# Designing a Binder for a DinB-like Domain: Notes on Successive Mutations

The target is a DinB-like domain-containing protein from Bacillales; the sequence shown may be one domain of it.

Target sequence: MSEKEQLLSEYGEWIDRVKELADRDETLWSTPLAEGKWTVREVVCHIFRWDEYFFAEAIEKIARGEAPTSEHLNYDEFNENARDYAKASTTEDLVRQTIAAREQLIEAIRSMPEDVYDGDYTDKDGHPFKVAQFIKDFIWHDKHHLRQLELIG

Starting binder, a minibinder of 92 residues: QSVSFLENLKDKPLTDEELKEVLENIDEALEVIRKFLEKNGVKEVEKILAKIKEFMEEVKESKDPEELEELRELLKHIFSEGGIRILQIMSN

Predicted structure:
Amino acid sequence: MSEKEQLLSEYGEWIDRVKELADRDETLWSTPLAEGKWTVREVVCHIFRWDEYFFAEAIEKIARGEAPTSEHLNYDEFNENARDYAKASTTEDLVRQTIAAREQLIEAIRSMPEDVYDGDYTDKDGHPFKVAQFIKDFIWHDKHHLRQLELIG
Amino acid sequence: QSVSFLENLKDKPLTDEELKEVLENIDEALEVIRKFLEKNGVKEVEKILAKIKEFMEEVKESKDPEELEELRELLKHIFSEGGIRILQIMSN
Repeated sequence: MSEKEQLLSEYGEWIDRVKELADRDETLWSTPLAEGKWTVREVVCHIFRWDEYFFAEAIEKIARGEAPTSEHLNYDEFNENARDYAKASTTEDLVRQTIAAREQLIEAIRSMPEDVYDGDYTDKDGHPFKVAQFIKDFIWHDKHHLRQLELIG
Repeated sequence: QSVSFLENLKDKPLTDEELKEVLENIDEALEVIRKFLEKNGVKEVEKILAKIKEFMEEVKESKDPEELEELRELLKHIFSEGGIRILQIMSN
């Protein structure tokens, strides 16, 4: 199995975890990960909204032969907007959207020719962007949040 | 005790001894990270450092093997050219 396929397999593990959470009741979804922390629903939505952002501003553009336009955002504001979105969403809709967003990223990346996947890109702020590193970073981010979810048990 | 090995980390994984040195010298490790972030034009460096410090203190207190591995990978990502953005989106 190529490194790319190994990374995409690991990147897809988030989908499996969301499917498991989908079988859980609203009490779990409304549970803060710890005192003063985000709820399960808010964390799931947080990952969904960032997947949506990076698909639109990076991965889709690279797949089309364009430069990524991702940039420094007011991350606290973006994350608070994700919390507001979570409050306005049903669990069923959020699960569906979260899975679809990750599947879209995986398929777009899997379909890239090797030279596109291995390309050296520069984002809107002038920072390097590598598709393989993007996947590794968000695998780490997923696992960071999943560790918190496991503590709820 | 020096954490200057962080400046040469690149793609090399930290050893258990190096990770221990980082956790025993958190403020020094944060200064190495600060210089790296500033050199690369990263914005909101103080917010990023505060989040990293909070995580390092948590790992130091818990000594949870999974958190130790998470920190090892985080430090690797920080010094890779792509990993800086993940620090900015990390939630509480």

Every structure and every verdict below is a prediction model's opinion of the interface; nothing was measured in a laboratory.

## 1. p.Glu44Leu + p.Glu66Met

Checked in silico, p.Glu44Leu + p.Glu66Met looked like a binder downgrade. In the starting design, the first incumbent, loop residue Glu44 rested against the target's His72. Glu66, on helix 5, sat near the target's Glu150, where two negative charges faced each other. Both mutations exchanged an acid for a nonpolar side chain. The model could not place the variant reliably against the target, so its new contacts could not be read. Removing the unfavorable charge pair at Glu150 evidently did not rescue the design, but the two mutations came together and the blame cannot be divided. The incumbent stayed.

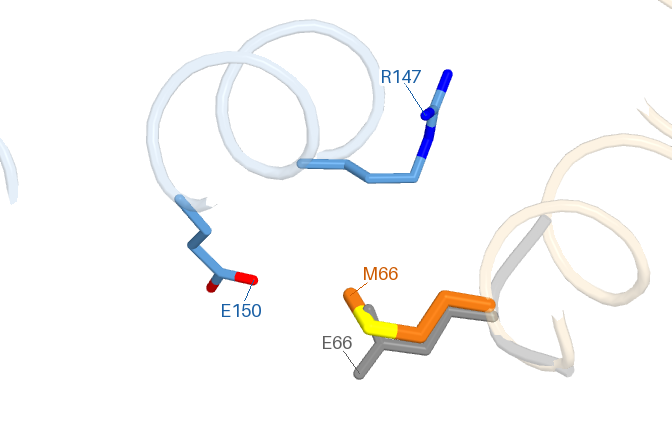
Binder p.Glu66Met, with the variant laid onto the earlier design's pose: old side chain gray, new one orange, target Arg147 and Glu150 blue. These views use one predicted model apiece and draw its polar contacts as dashes; only those that persist from model to model count as bonds in the text.

## 2. p.Lys43Arg

With p.Lys43Arg, the binder was predicted to bind the target just as strongly as the incumbent. Lys43 lay in the loop beside residue 44 and also rested against the target's His72. Arg43 kept that contact. Both side chains are long and positively charged, which probably explains why the model saw so little difference. The incumbent was unchanged.

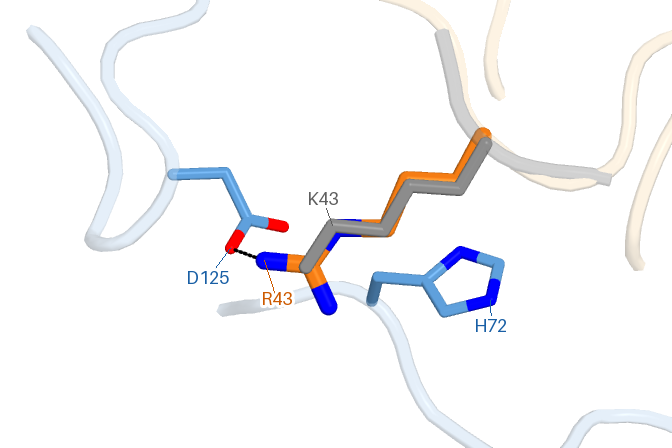
Binder p.Lys43Arg, shown with target residues His72 and Asp125.

## 3. p.Glu54Lys

Assuming the binder acquired p.Glu54Lys, the complex with the target was expected to be as stable as before. Glu54, on helix 4, made only slight contact with the target's Lys37. The mutation reversed its charge and left two positive side chains near each other. On charge alone this should have been unfavorable, yet the prediction hardly moved. The likely inference is that this pairing contributed little to the modelled interface. The incumbent stayed in place.

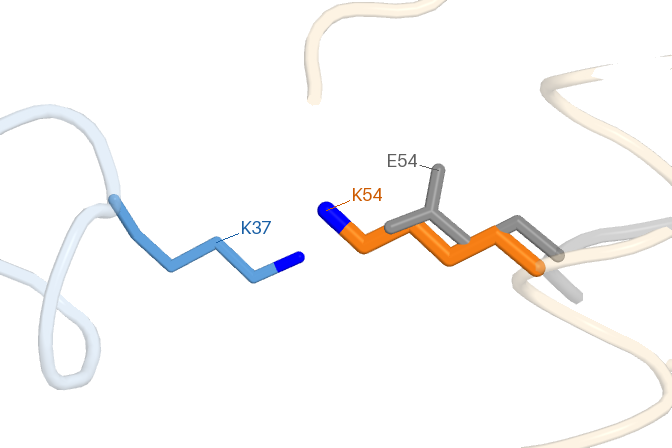
Binder p.Glu54Lys, shown with target Lys37.

## 4. p.Asn40Arg

Per the model, p.Asn40Arg probably left recognition of the target intact. Asn40, on helix 3, used its backbone to hydrogen-bond with the target's His127. In the variant that bond was gone, and Arg40 only grazed His127 and Pro128. Farther along the interface, the binder's Ile86 also lost its packing against the target's Phe138. Since the overall prediction held, the hydrogen bond at position 40 was probably not essential. The variant was not carried forward.

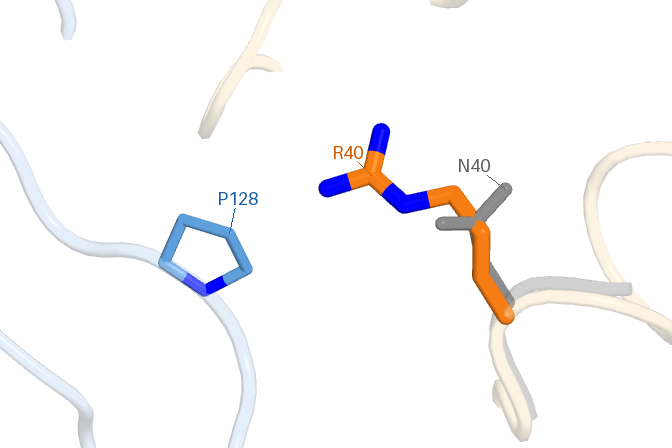
Binder p.Asn40Arg, shown with target Pro128.

## 5. p.Arg85Trp

Taken on its own, p.Arg85Trp appeared to be binding-neutral in the prediction. Arg85, on helix 6, had looked busy: it formed a salt bridge with the target's Asp123, hydrogen-bonded to the backbone of Pro128 and packed against Phe129. Trp85 made no lasting contact with the target, and the binder's Gln88 lost its hydrogen bond to the target's Tyr75. The contacts alone do not explain why so many losses cost so little. The case is a useful warning that counting interactions is not the same as weighing them. The incumbent stayed.

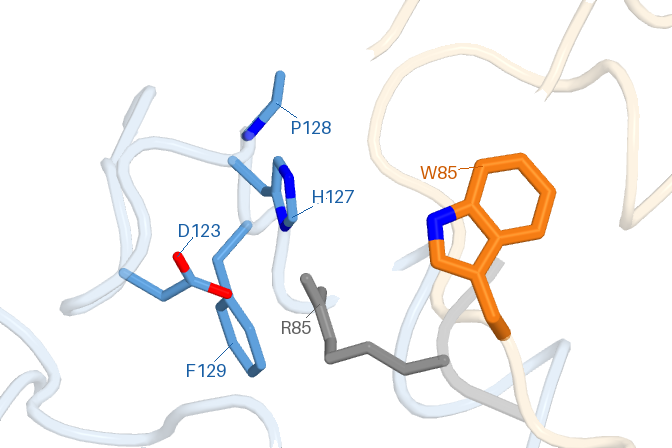
Binder p.Arg85Trp, shown with target residues Asp123, His127, Pro128 and Phe129.

## 6. p.Ile86Arg

Checked in silico, p.Ile86Arg looked like a severe binder downgrade. Ile86, next along helix 6, was packed among the target's Asp137, Phe138, Trp140 and His141. With arginine there, the model no longer found a dependable arrangement of the two proteins. A plausible reason is that a large, charged side chain was a poor replacement for a compact nonpolar one against a largely aromatic surface. The nearby acid, Asp137, was evidently not enough to compensate. The incumbent kept Ile86.

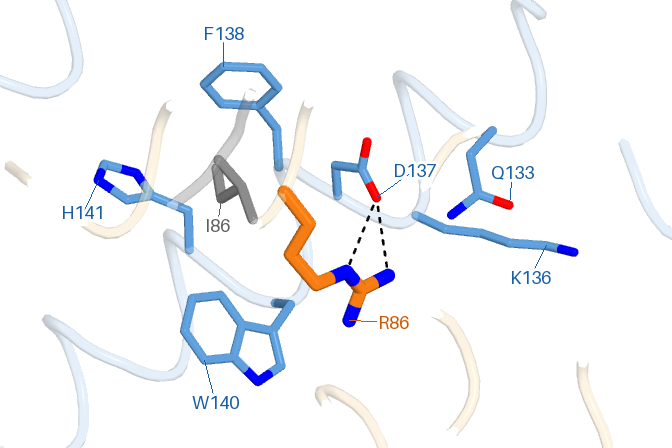
Binder p.Ile86Arg, shown with target residues Gln133, Lys136, Asp137, Phe138, Trp140 and His141.

## 7. p.Glu67Asp

With p.Glu67Asp, the binder was predicted to bind the target just as strongly. Glu67, on helix 5, both packed against the target's Arg147 and formed a salt bridge with it. The shorter Asp67 kept the salt bridge but lost the packing, while the neighboring Glu66 gained a salt bridge to the same arginine. The negative charge facing Arg147 was preserved, which probably accounts for the steady prediction. The incumbent was retained.

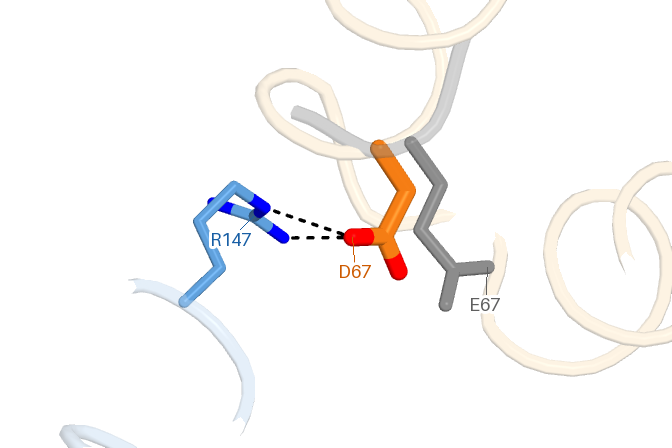
Binder p.Glu67Asp, shown with target Arg147.

## 8. p.Lys43Phe

Assuming the binder acquired p.Lys43Phe, the complex with the target was expected to be as stable as before. This was a bolder change than the arginine tried earlier, since it removed the charge and added an aromatic ring. Phe43 still packed against the target's His72 and also reached Asp125. Elsewhere, the binder's Glu81 lost contact with Pro128 and Ile86 lost contact with Phe138. These gains and losses may have roughly balanced. The incumbent kept Lys43.

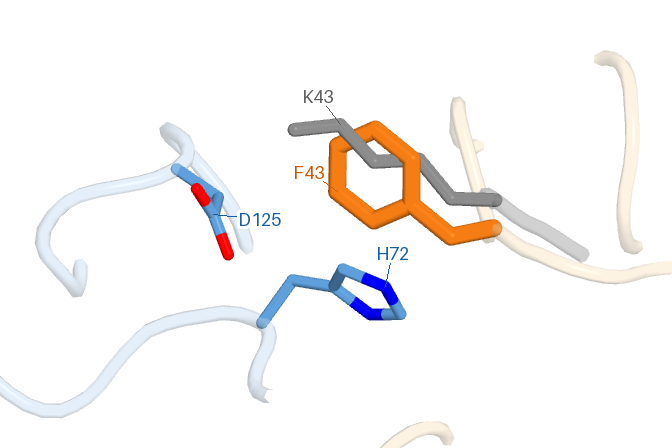
Binder p.Lys43Phe, shown with target residues His72 and Asp125.

## 9. p.His77Leu

Per the model, p.His77Leu probably enhanced recognition of the target. His77, on helix 5, hydrogen-bonded with the target's Gln133 and Asp137 and packed against Lys136, Asp137 and Trp140. Leu77 gave up both hydrogen bonds but still packed against Lys136 and Trp140. The binder's Arg85 also lost its salt bridge with Asp123. On paper this was a poorer set of contacts, yet the prediction improved. One possible reason is that a nonpolar side chain suited the surface of Trp140 better than a polar one. The variant became the new incumbent, so Leu77 was carried forward.

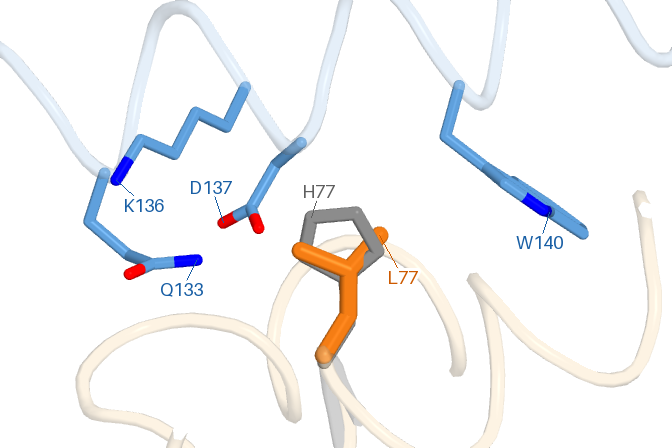
Binder p.His77Leu, shown with target residues Gln133, Lys136, Asp137 and Trp140.

## 10. p.Glu73Met

Taken on its own, p.Glu73Met appeared to disfavor binding in the prediction. Glu73, one helical turn before Leu77, made only marginal contact with the target's Trp140, and Met73 did no better. The one recorded change lay elsewhere: the binder's Glu44 now came near the target's Asp76, setting two negative charges close together. That may have contributed, but the contacts do not fully explain the result. A nonpolar side chain near a tryptophan was not automatically an improvement. The incumbent, with Leu77, stayed.

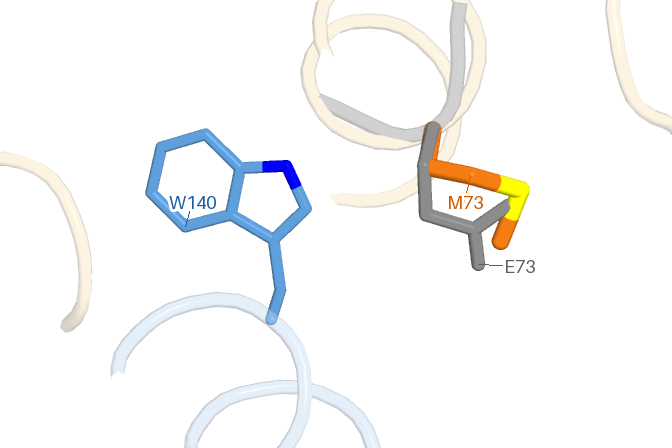
Binder p.Glu73Met, shown with target Trp140.

## 11. p.Arg85Trp, in the Leu77 background

Checked in silico, p.Arg85Trp again looked like a wash. The surroundings had changed since its first test. In the current incumbent, Arg85 packed against the target's Phe54, Phe129 and Phe138 and formed a salt bridge with Asp137. Trp85 packed against Phe134 instead, while the binder's Leu77 gained contact with Asp137. The new aromatic contact may have offset what the arginine had supplied. The incumbent kept Arg85.

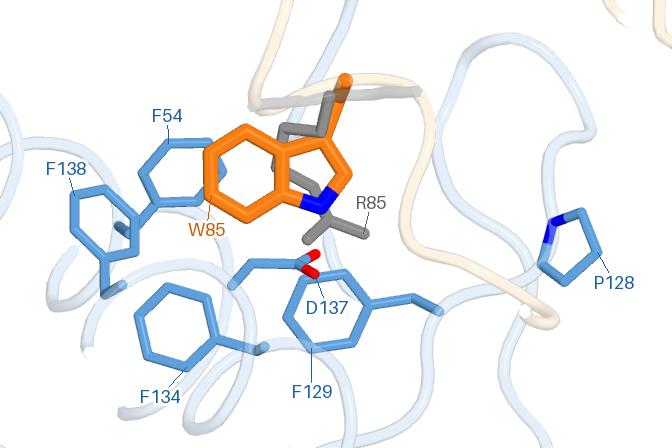
Binder p.Arg85Trp, shown with target residues Phe54, Pro128, Phe129, Phe134, Asp137 and Phe138.

## 12. p.Glu44Asp

With p.Glu44Asp, the binder was predicted to bind the target more strongly. Glu44 had packed against the target's His72; the shorter Asp44 formed a hydrogen bond with it. Two other binder residues gained contacts as well, Glu70 with Arg147 and Met90 with His144. The mutation kept the negative charge and changed only the length of the side chain, so the smaller acid probably suited this spot beside His72 better. The variant became the new incumbent, now carrying Asp44 and Leu77.

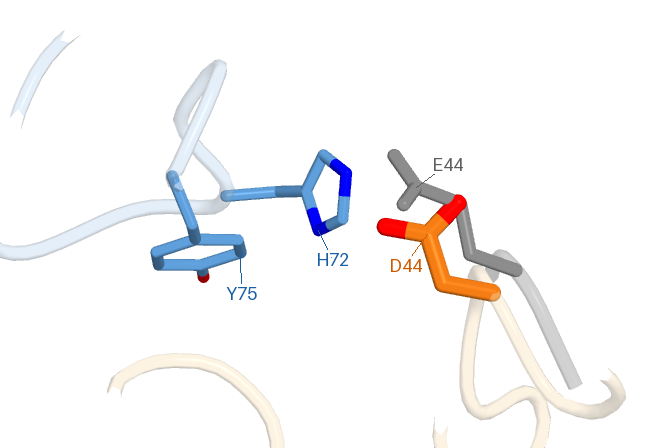
Binder p.Glu44Asp, shown with target residues His72 and Tyr75.

## 13. p.Glu54Lys + p.Ile86Val

Assuming the binder acquired p.Glu54Lys + p.Ile86Val, the complex with the target was expected to be more stable. In this incumbent, Glu54 formed a salt bridge with the target's Lys37; Lys54 replaced it with two neighboring positive charges. The binder's Glu58 also lost a salt bridge with Arg147. Val86, by contrast, kept all four of Ile86's partners: Asp137, Phe138, Trp140 and His141. The contacts do not show where the gain came from. Lysine at position 54 had been neutral alone in an earlier background, which hints at valine but does not prove it. Both mutations were carried forward in the new incumbent.

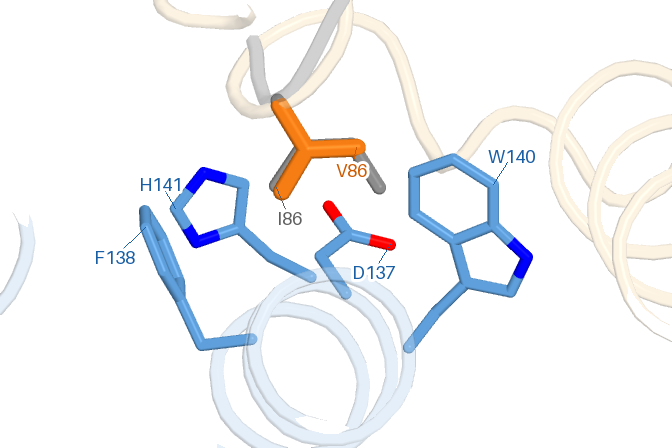
Binder p.Ile86Val, shown with target residues Asp137, Phe138, Trp140 and His141.

## 14. p.Asp64Ser + p.Glu67Ala

Per the model, p.Asp64Ser + p.Glu67Ala probably left recognition of the target intact. Asp64, in a loop, had no lasting contact with the target, and neither did Ser64. Glu67 no longer engaged the target in this incumbent, whereas Ala67 packed against Arg147. Glu66 also packed against Arg147 and moved out of its unfavorable pairing with Glu150. Even so, these apparent improvements did not shift the prediction. The incumbent stayed.

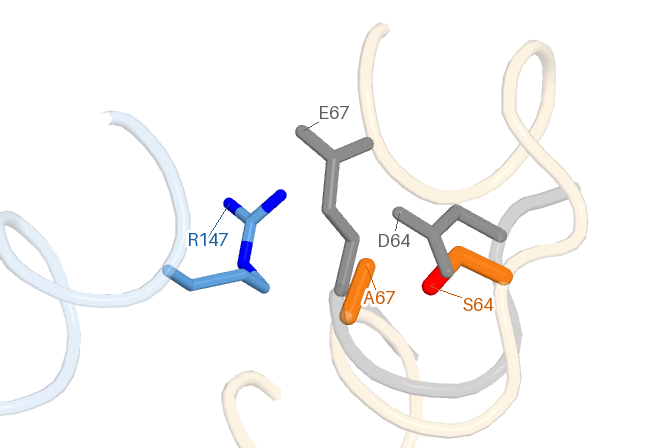
Binder p.Asp64Ser and p.Glu67Ala, shown with target Arg147.

## 15. p.Gly41Lys

Taken on its own, p.Gly41Lys appeared to be binding-neutral in the prediction. Gly41 lay in a loop at the margin of the interface, only just within reach of the target's His127. Lys41 was no more engaged, despite its added length and charge. With so little contact either way, a small effect was unsurprising. The incumbent kept Gly41.

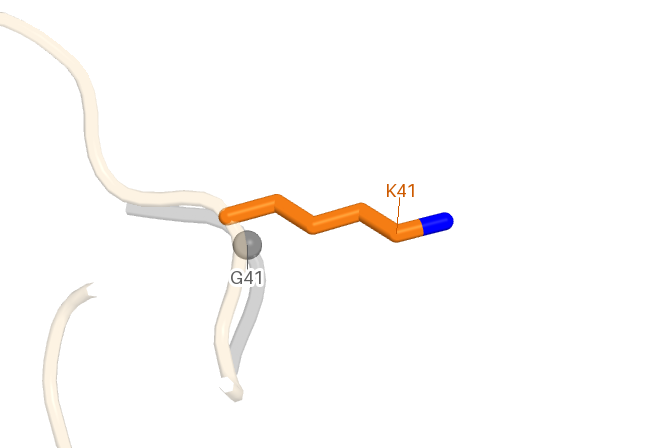
Binder p.Gly41Lys; no target residue is close enough to be drawn.

## 16. p.Glu81Pro

Checked in silico, p.Glu81Pro looked like a binder downgrade. Glu81, in the loop between helices 5 and 6, had no lasting contact with the target, and Pro81 only brushed Pro128 and Gln133. The binder's Glu73 gained packing against Trp140, but Gly83 lost its backbone hydrogen bond to Asp137, and Val86 lost contact with Phe138. Proline is unusually rigid, so it may have disturbed the loop that positioned these neighbors. The incumbent remained the one from step 13.

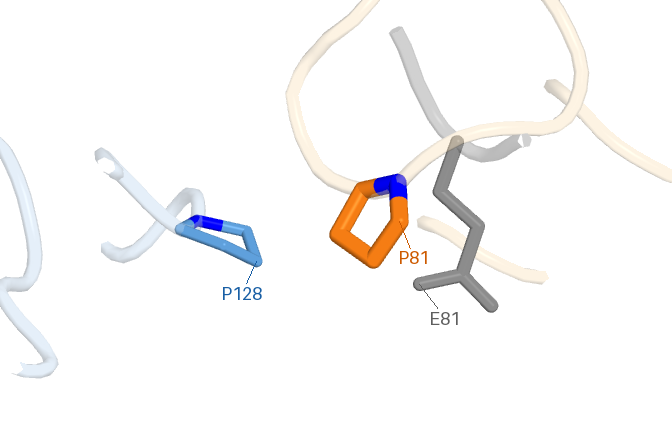
Binder p.Glu81Pro, shown with target Pro128.

## The final design

The best design overall was therefore the incumbent from step 13, with p.Glu44Asp, p.Glu54Lys, p.His77Leu and p.Ile86Val. It was predicted to be a far better binder than the starting design, with a confidently modelled interface.

Final binder: QSVSFLENLKDKPLTDEELKEVLENIDEALEVIRKFLEKNGVKDVEKILAKIKKFMEEVKESKDPEELEELRELLKLIFSEGGIRVLQIMSN

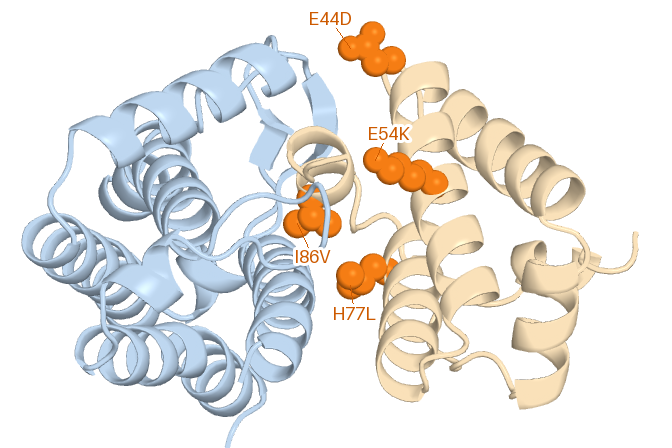
The whole final complex, target pale blue and binder pale orange, with the side chains that differ from the start as orange spheres.

## What this target wants from a binder

The predictions favored a nonpolar center. Binder positions 77 and 86 faced a target surface that included Trp140, with Phe138 and His141 also around position 86. Leucine was preferred to histidine at 77. At 86, isoleucine and valine both worked, while arginine was strongly disfavored. Leu74 and Ile89 added further nonpolar packing in the final model, although neither was varied.

Around that center, charge and polarity mattered. Position 44, beside the target's His72, favored a short acid: aspartate improved on glutamate, while leucine appeared only in a losing pair and cannot be judged alone. Glu70 is worth keeping as the modelled partner of Arg147 and His144, and Gln88 as a hydrogen-bonding partner of Tyr75, though neither was tested by mutation.

Other positions were forgiving. Position 43 accepted lysine, arginine or phenylalanine, and 85 accepted arginine or tryptophan. Position 67 accepted glutamate or aspartate, and also alanine when paired with Ser64. Changes at 40 and 41 made little difference. Lysine at 54 was neutral alone and part of an improved pair, so its own benefit remains unproven.

The predictions advise against a charged side chain at 86, proline at 81 and methionine at 73. Methionine at 66 deserves caution, but it was tested only alongside Leu44. The broader lesson is to protect the nonpolar center first, and not to assume that more listed contacts mean a better predicted binder.